# Substitutions in a minibinder against an HxlR family regulator

The target is an HxlR family transcriptional regulator from the Terrabacteria group.

Target sequence, possibly a single domain of the protein: MVLKEKSTWVIQENDCEVCSIEKALDAVGGKWSFLVIRELFHEAKRYGELKRSIQRISPKSLAATLRHLEDNGIIQRTVHPTTPPMVEYALTEKGNELRPAIYAMKAWGQHWESKSN

Starting minibinder sequence: SEARRLARRFRFLLRRLRAGEVPEEEVASVGRRFLALVSDDEDERRFFESILENGVVSEVIEVGEDFVDEYEREQ

Structure prediction before any mutation:
């Protein structure tokens, strides 16, 4: 018999919805995170490939961004046992599911940029 | 300066690591000292630690040279 999770649910649902938005923002991070994720939509990449493909990103920003995204389960590192071994970064399933959200934000920004001018 | 001297030593050791001429532990020690002097970002230092922990020589070299290149570019 399941009893009275509804009062907790109502308060927690409102708090959980806000927490879910905050958790998503925390998991992604700042602007460099979006650029890294975008670069990985197509294929896994090595550190140097990301560094070269993201204009103006510093080693500090890239390192911090990769650490952050890995900590939040958005990307993963894969060690390939080639000769010599190499490491690639790829989106996880969690990371790939950000694609629709990123495109929605892009569409919103394009729409309102036209109107504000 | 001490940071400049460590940068030169770190680059030298990274080159030798590529040639298999030094143990990774020696490179790691100098790299940590270098970042302790020039980095104020904990995530940057944690990233480098995770690279060292995995022990993949090619990544250590690629990341290490990038950090040194950026430092030298700023000088």
């Amino acid at each position: 018999m399941v009893l009275k999770e509804k009062s907790t649910w109502v308060i927690q649902e409102n708090d959980c919805e806000v927490c879910s938005i905050e958790k998503a923002l925390d998991a992604v991070g700042g602007k460099w995170s979006f650029l890294v994720i975008r670069e990985l939509f197509h294929e896994a990449k090595r550190y140097g490939e990301l560094k070269r493909s993201i204009q103006r990103i510093s080693p500090k920003s890239l390192a911090a961004t990769l650490r952050h995204l890995e900590d939040n389960g958005i990307i993963q590192r894969t060690v390939h046992p080639t000769t010599p071994p190499m490491v690639e970064y790829a989106l996880t399933e969690k990371g790939n599911e950000l694609r629709p959200a990123i495109y929605a934000m892009k569409a919103w920004g394009q729409h309102w940029e036209s109107k504000s001018n | 300066s001490e940071a400049r001297r460590l940068a030169r030593r770190f680059r030298f050791l990274l080159r030798r690591l590529r040639a298999g001429e030094v143990p990774e532990e020696e490179v790691a020690s100098v790299g940590r000292r270098f970042l302790a002097l020039v980095s104020d970002d904990e995530d940057e230092r944690r990233f480098f630690e995770s690279i060292l922990e995995n022990g993949v020589v090619s990544e250590v070299i690629e990341v290490g040279e990038d950090f040194v290149d950026e430092y030298e570019r700023e000088q």

All structures and binding outcomes described here are computed predictions, and none has been measured.

## Trial 1

Binder valine 56 to leucine is combined with aspartate 66 to leucine, and predicted binding is much weaker than for the starting design, which remains the parent. In the parent, loop residue Val56 rests against target Val79, Pro85 and Val87, while Asp66 in helix 4 forms a hydrogen bond with target Tyr47 and a salt bridge with target Lys51. Leucine can make neither bond, but the variant has no reliable pose, and either substitution could be responsible.

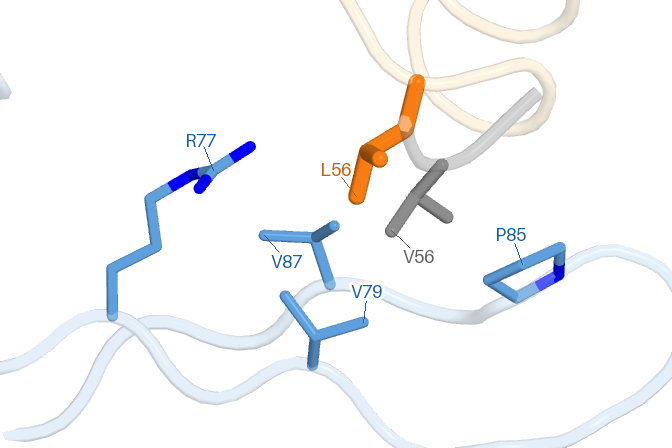
Valine 56 to leucine beside target Val79, Pro85 and Val87, with the old side chain gray, the new one orange and target residues blue. In every panel, a dashed line is a polar contact in that particular model; the text counts only contacts that most of the models share.

## Trial 2

Binder phenylalanine 47 to tryptophan, with valine 63 to leucine, comes out far behind in the prediction. The parent's Phe47, in helix 3, sits among target Tyr47, Ala63, Leu66 and Tyr89, and its Val63 also meets that Tyr47. Both replacements are larger and may crowd this patch, although no dependable complex emerges to show it.

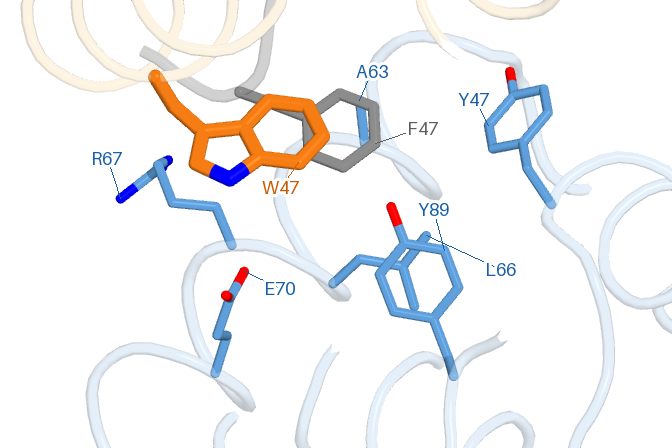
Phenylalanine 47 to tryptophan, with target Tyr47, Ala63, Leu66 and Tyr89.

## Trial 3

Changing binder aspartate 43 to tryptophan is predicted to be deleterious. Asp43, in helix 3, lies against target Ala64, whereas the variant cannot be placed with confidence. An indole ring may be too bulky here.

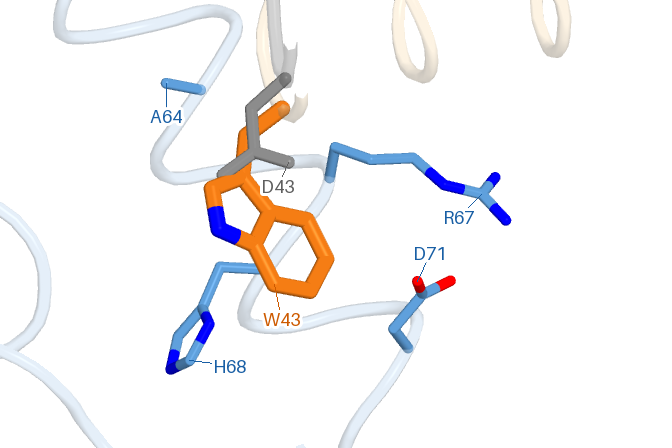
Aspartate 43 to tryptophan, with target Ala64, Arg67, His68 and Asp71.

## Trial 4

Binder serine 50 to aspartate and aspartate 66 to glutamine together have a strongly negative predicted effect. The parent's Ser50 only grazes target Arg67 and Arg77, and the variant's pose is uncertain. As in trial 1, position 66 loses the charge that pairs with target Lys51, a possible shared cause that neither trial isolates.

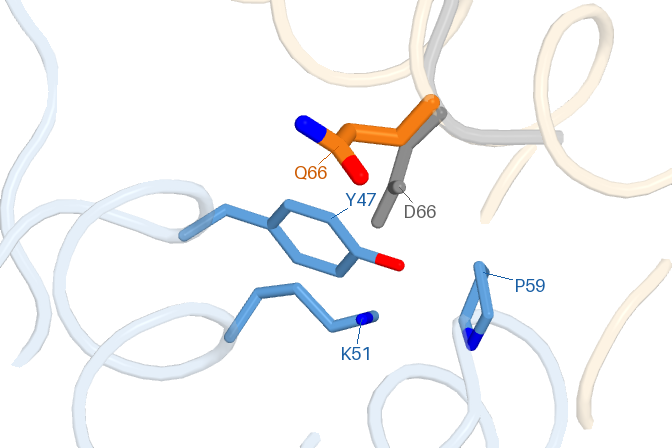
Aspartate 66 to glutamine, with target Tyr47, Lys51 and Pro59.

## Trial 5

With binder phenylalanine 67 to leucine, predicted binding is much stronger, and the variant becomes the parent. Phe67, in helix 4, touches target Pro59 and Ala63, while leucine keeps only Pro59. Binder Glu70 gains hydrogen bonds to target Ser58 and the Lys60 backbone, and binder Asn54 reaches target Val79. In exchange, binder Ser58 loses its hydrogen bond to the target's Pro85 backbone, and binder Glu62 loses its bonds to target Arg46 and the Gly48 backbone. The smaller side chain may let helix 4 settle into a more favorable position.

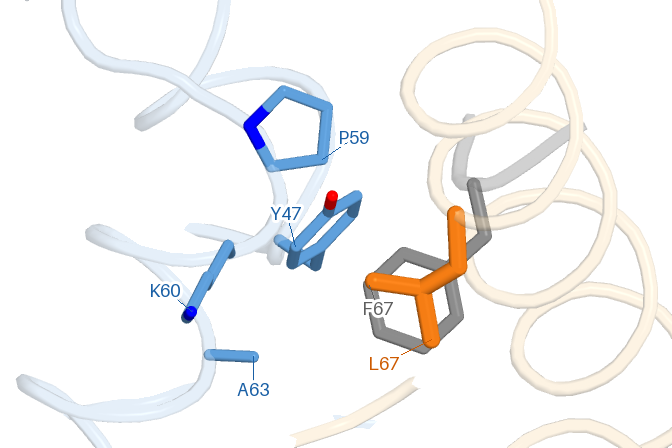
Phenylalanine 67 to leucine, with target Pro59, Lys60 and Ala63.

## Trial 6

Binder isoleucine 51 to valine is predicted to be neutral and is not kept. Ile51, in helix 3, brushes target Arg77 and Tyr89, and valine brushes only Arg77. The missing carbon probably contributes little at such a marginal contact.

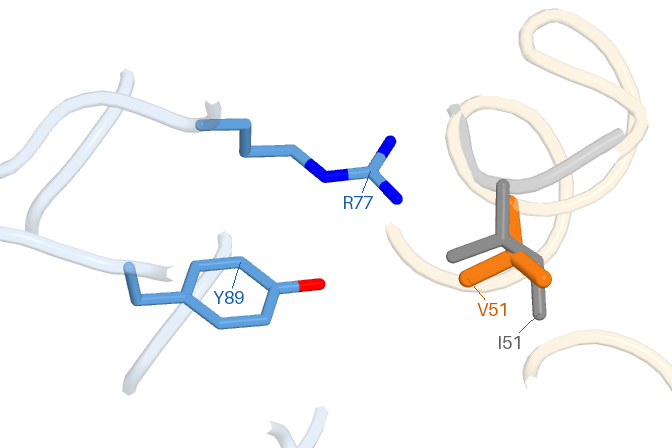
Isoleucine 51 to valine, with target Arg77 and Tyr89.

## Trial 7

Binder asparagine 54 to serine, paired with isoleucine 61 to leucine, comes out ahead in the prediction, and both join Leu67 in the parent. Position 54, in helix 3, trades packing against target Val79 for a hydrogen bond to target Arg77, and binder Val56 now also reaches target Met86. Position 61 has no persistent target contact in either form. Serine is therefore the likelier contributor, but the substitutions are not tested apart.

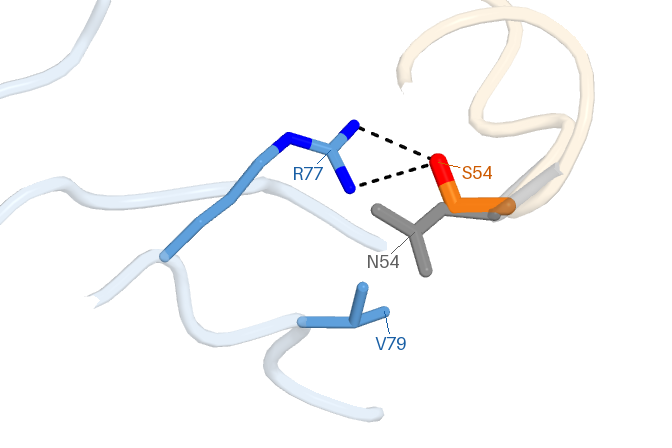
Asparagine 54 to serine, with target Arg77 and Val79.

## Trial 8

Binder aspartate 43 to valine plus valine 56 to methionine makes predicted binding much weaker. The parent's Asp43 touches target Ala64 and Arg67 near the like charge of Asp71, and its Val56 nestles among target Val79, Pro85, Met86 and Val87. No trustworthy pose results. Together with trial 1, this suggests limited room at position 56, though the loss of Asp43 could also explain it.

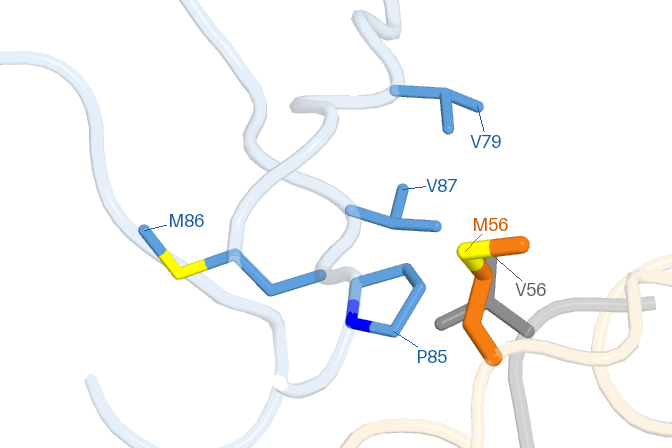
Valine 56 to methionine, with target Val79, Pro85, Met86 and Val87.

## Trial 9

Binder phenylalanine 12 to arginine leaves predicted binding about the same, and the parent stands. Neither side chain at this helix 1 position holds a contact with the target, which probably explains the tolerance of so large a chemical change.

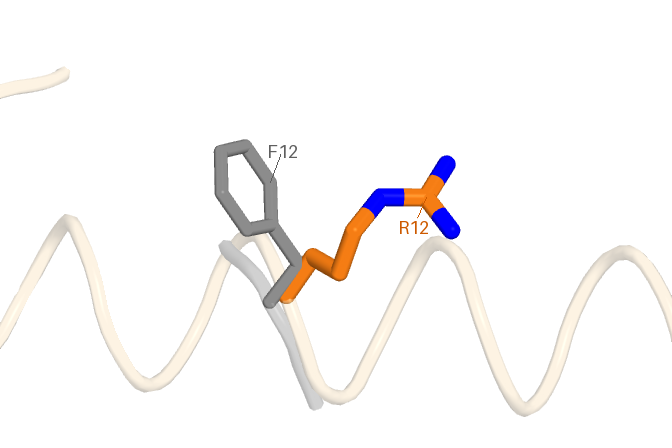
Phenylalanine 12 to arginine, with no target residue near enough to draw.

## Trial 10

For binder glutamate 59 to methionine with glutamate 70 to glutamine, both in helix 4, the predicted effect is negative. Methionine lies against target Tyr47, Val87 and Tyr89 but forfeits the salt bridge to Arg77 and the hydrogen bond to Tyr89. Glutamine touches target Pro59 and Lys60 without the hydrogen bonds of binder Glu70. Among other shifts, binder Ser54 loses its bond to target Arg77, while binder Asp66 gains a salt bridge to target Lys51. The gains apparently fail to offset the lost polar contacts.

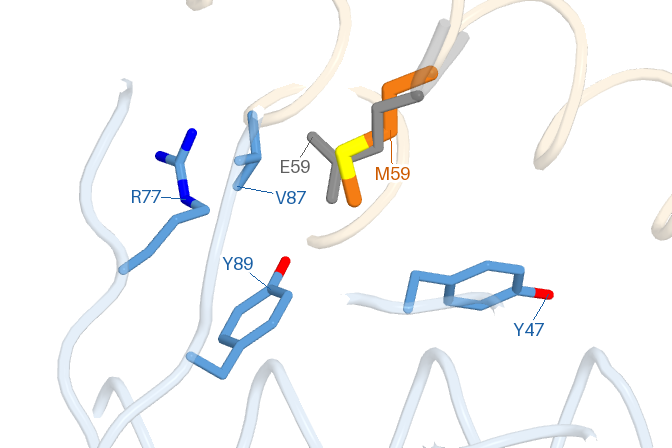
Glutamate 59 to methionine, with target Tyr47, Arg77, Val87 and Tyr89.

## Trial 11

Binder phenylalanine 47 to leucine is predicted to be strongly deleterious. Leucine still meets target Ala63 and Leu66 and adds Arg67, but no longer reaches target Tyr47 or Tyr89. Hydrophobicity alone seems insufficient where a phenyl ring can span the gap to those tyrosines.

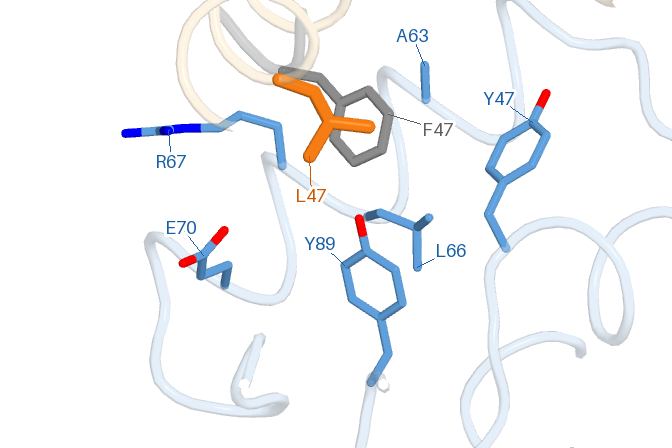
Phenylalanine 47 to leucine, with target Tyr47, Ala63, Leu66, Arg67 and Tyr89.

## Trial 12

Binder glutamate 44 to aspartate, in helix 3, falls far behind the parent in the prediction. Both acids contact target Lys60, and aspartate also touches target Ala64. Lys60 gains a hydrogen bond to the backbone of binder Val38, while its own backbone loses the bond from binder Glu70. Since charge is conserved, side-chain length appears to matter, though these modest shifts do not explain the size of the loss.

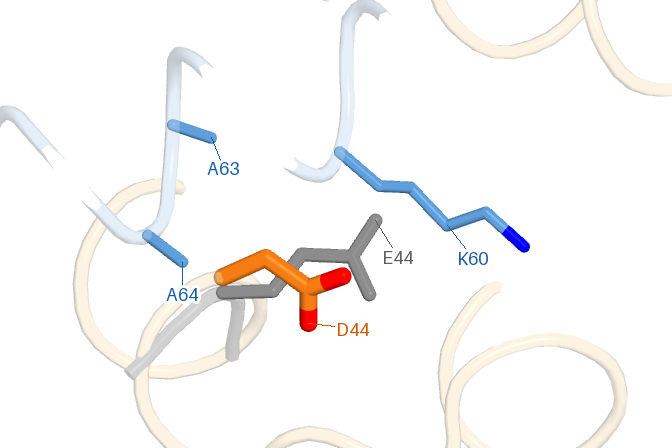
Glutamate 44 to aspartate, with target Lys60, Ala63 and Ala64.

## Trial 13

Binder aspartate 43 to phenylalanine gives much weaker predicted binding. The substitution removes a like charge near target Asp71, yet no credible pose is found. Tryptophan, valine and phenylalanine have now all appeared here in losing variants, suggesting that the site beside target Ala64 and Arg67 prefers a small, polar or acidic residue.

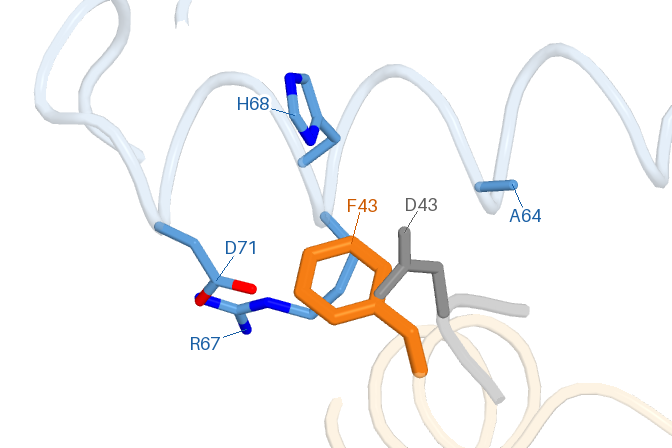
Aspartate 43 to phenylalanine, laid onto the parent's pose, with target Ala64, Arg67 and Asp71.

## Trial 14

Combining binder phenylalanine 47 to valine with glutamate 59 to leucine has a strongly negative predicted effect. The binder loses both the ring that meets target Tyr47 and Tyr89 and the carboxylate that engages target Arg77 and Tyr89. Its placement becomes uncertain, and the two effects cannot be separated.

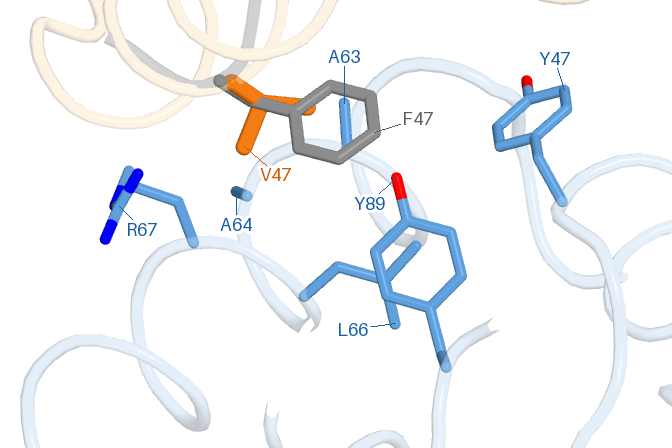
Phenylalanine 47 to valine, laid onto the parent's pose, with target Tyr47, Ala63, Leu66 and Tyr89.

## Trial 15

Binder serine 54 to tyrosine is predicted to be highly deleterious. Serine forms a hydrogen bond with target Arg77, whereas the variant yields no reliable complex. Tyrosine also carries a hydroxyl, but its ring probably holds that group too far out or crowds the site.

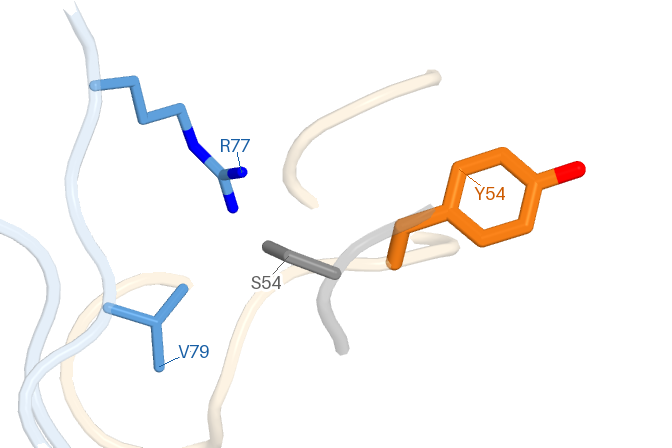
Serine 54 to tyrosine, with target Arg77 and Val79.

## Trial 16

With binder glutamate 59 to glutamine, predicted binding is weaker. Glutamine preserves the packing against target Val87 and the hydrogen bond to Tyr89, but not the salt bridge to Arg77. Binder Val56 also loses target Met86, and new hydrogen bonds from binder Ser50, Ser58 and Glu62 do not compensate. Because the shape hardly changes, the result points to the negative charge.

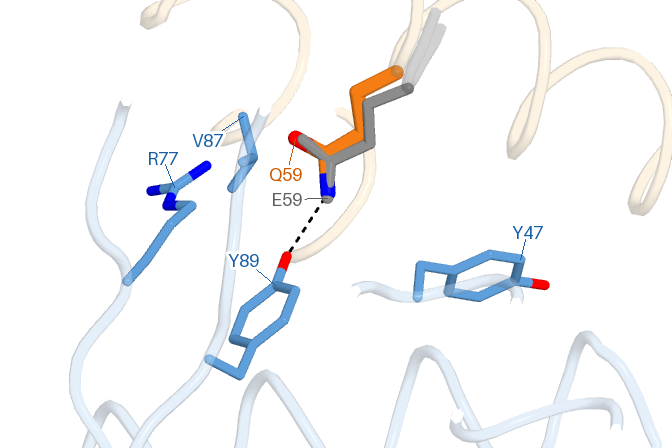
Glutamate 59 to glutamine, with target Arg77, Val87 and Tyr89.

## Trial 17

Binder glutamate 59 to aspartate comes out far behind in the prediction. The charge survives, but the variant cannot be positioned reliably. A side chain shorter by one methylene may be unable to reach target Arg77 and Tyr89 while lying against Val87.

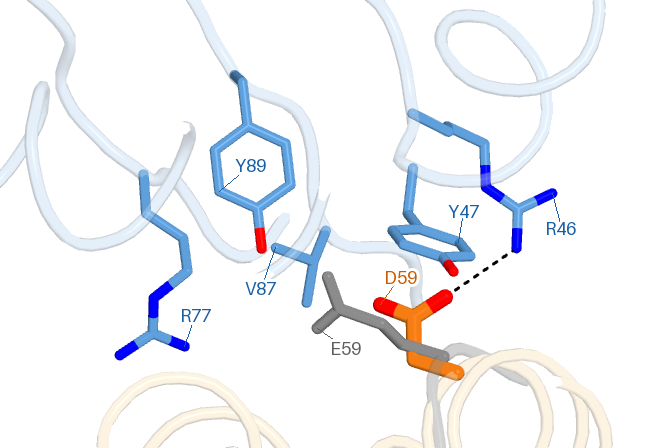
Glutamate 59 to aspartate, with target Arg77, Val87 and Tyr89.

## Trial 18

The predicted effect of binder arginine 46 to glutamate, in helix 3, is negative. Arginine forms a salt bridge with target Asp71 while resting against the like-charged target Arg67. Glutamate reverses this, pairing with Arg67 and sitting near Asp71. The exchange may be unequal because binder Asp43 already places a negative charge beside that aspartate.

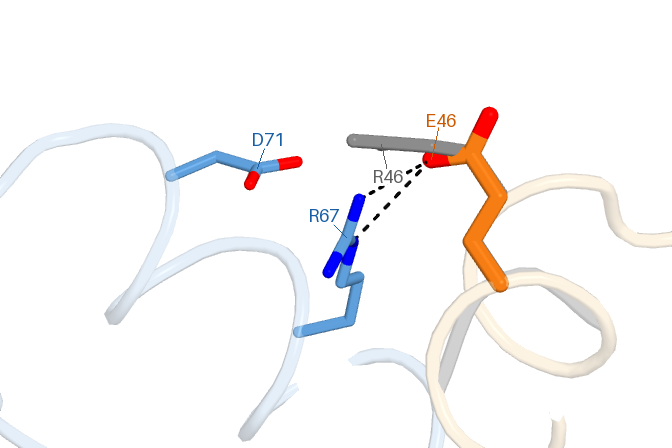
Arginine 46 to glutamate, with target Arg67 and Asp71.

## Trial 19

Binder glutamate 70 to phenylalanine is predicted to be neutral, so the parent is retained. Hydrogen bonds to target Ser58 and the Lys60 backbone give way to ring packing across Ser58, Pro59 and Lys60, and binder Glu62 regains its contacts with target Gly48. The gains and losses appear to balance.

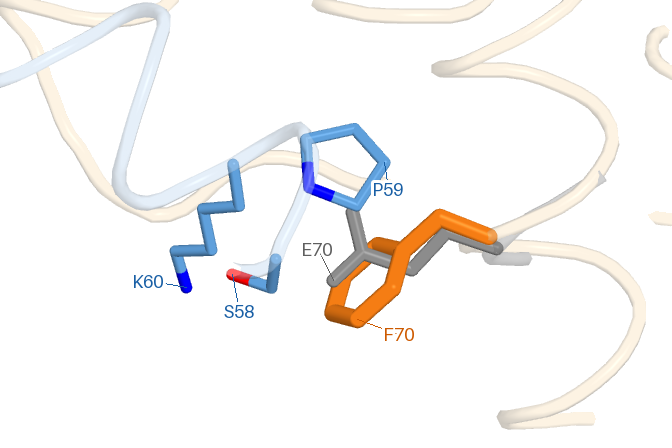
Glutamate 70 to phenylalanine, with target Ser58, Pro59 and Lys60.

## The final design

The best design is the parent established in trial 7, carrying asparagine 54 to serine, isoleucine 61 to leucine and phenylalanine 67 to leucine. Its predicted binding is much stronger than that of the starting design, and its interface is modelled with confidence.

Final sequence: SEARRLARRFRFLLRRLRAGEVPEEEVASVGRRFLALVSDDEDERRFFESILESGVVSEVLEVGEDLVDEYEREQ

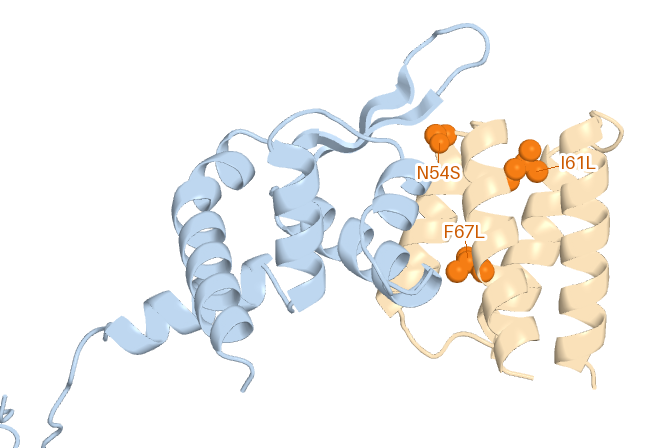
The final complex, with the target pale blue, the binder pale orange and side chains that differ from the start as orange spheres.

## What the predictions favor

The predictions favor an interface carried by binder helices 3 and 4 and the loop between them. Position 47 is best served by phenylalanine, whose ring reaches target Tyr47 and Tyr89. Position 59 favors both the charge and the length of glutamate, facing target Arg77 and Tyr89. Glutamate is also preferred to aspartate at 44, beside target Lys60, and arginine to glutamate at 46, opposite target Asp71. At 67, leucine against target Pro59 does far better than phenylalanine.

Compact residues appear to suit the neighboring sites: aspartate at 43, serine at 54 and valine at 56. The case for Val56, for Asp66 and for serine over asparagine at 54 rests only on paired substitutions. Binder positions 12, 51 and 70 tolerate the single substitutions tried.

The predictions argue against aromatic bulk at 43 or 54, a smaller aliphatic residue at 47, a neutral residue at 59, and a shorter acid at 44 or 59, however conservative that change may look.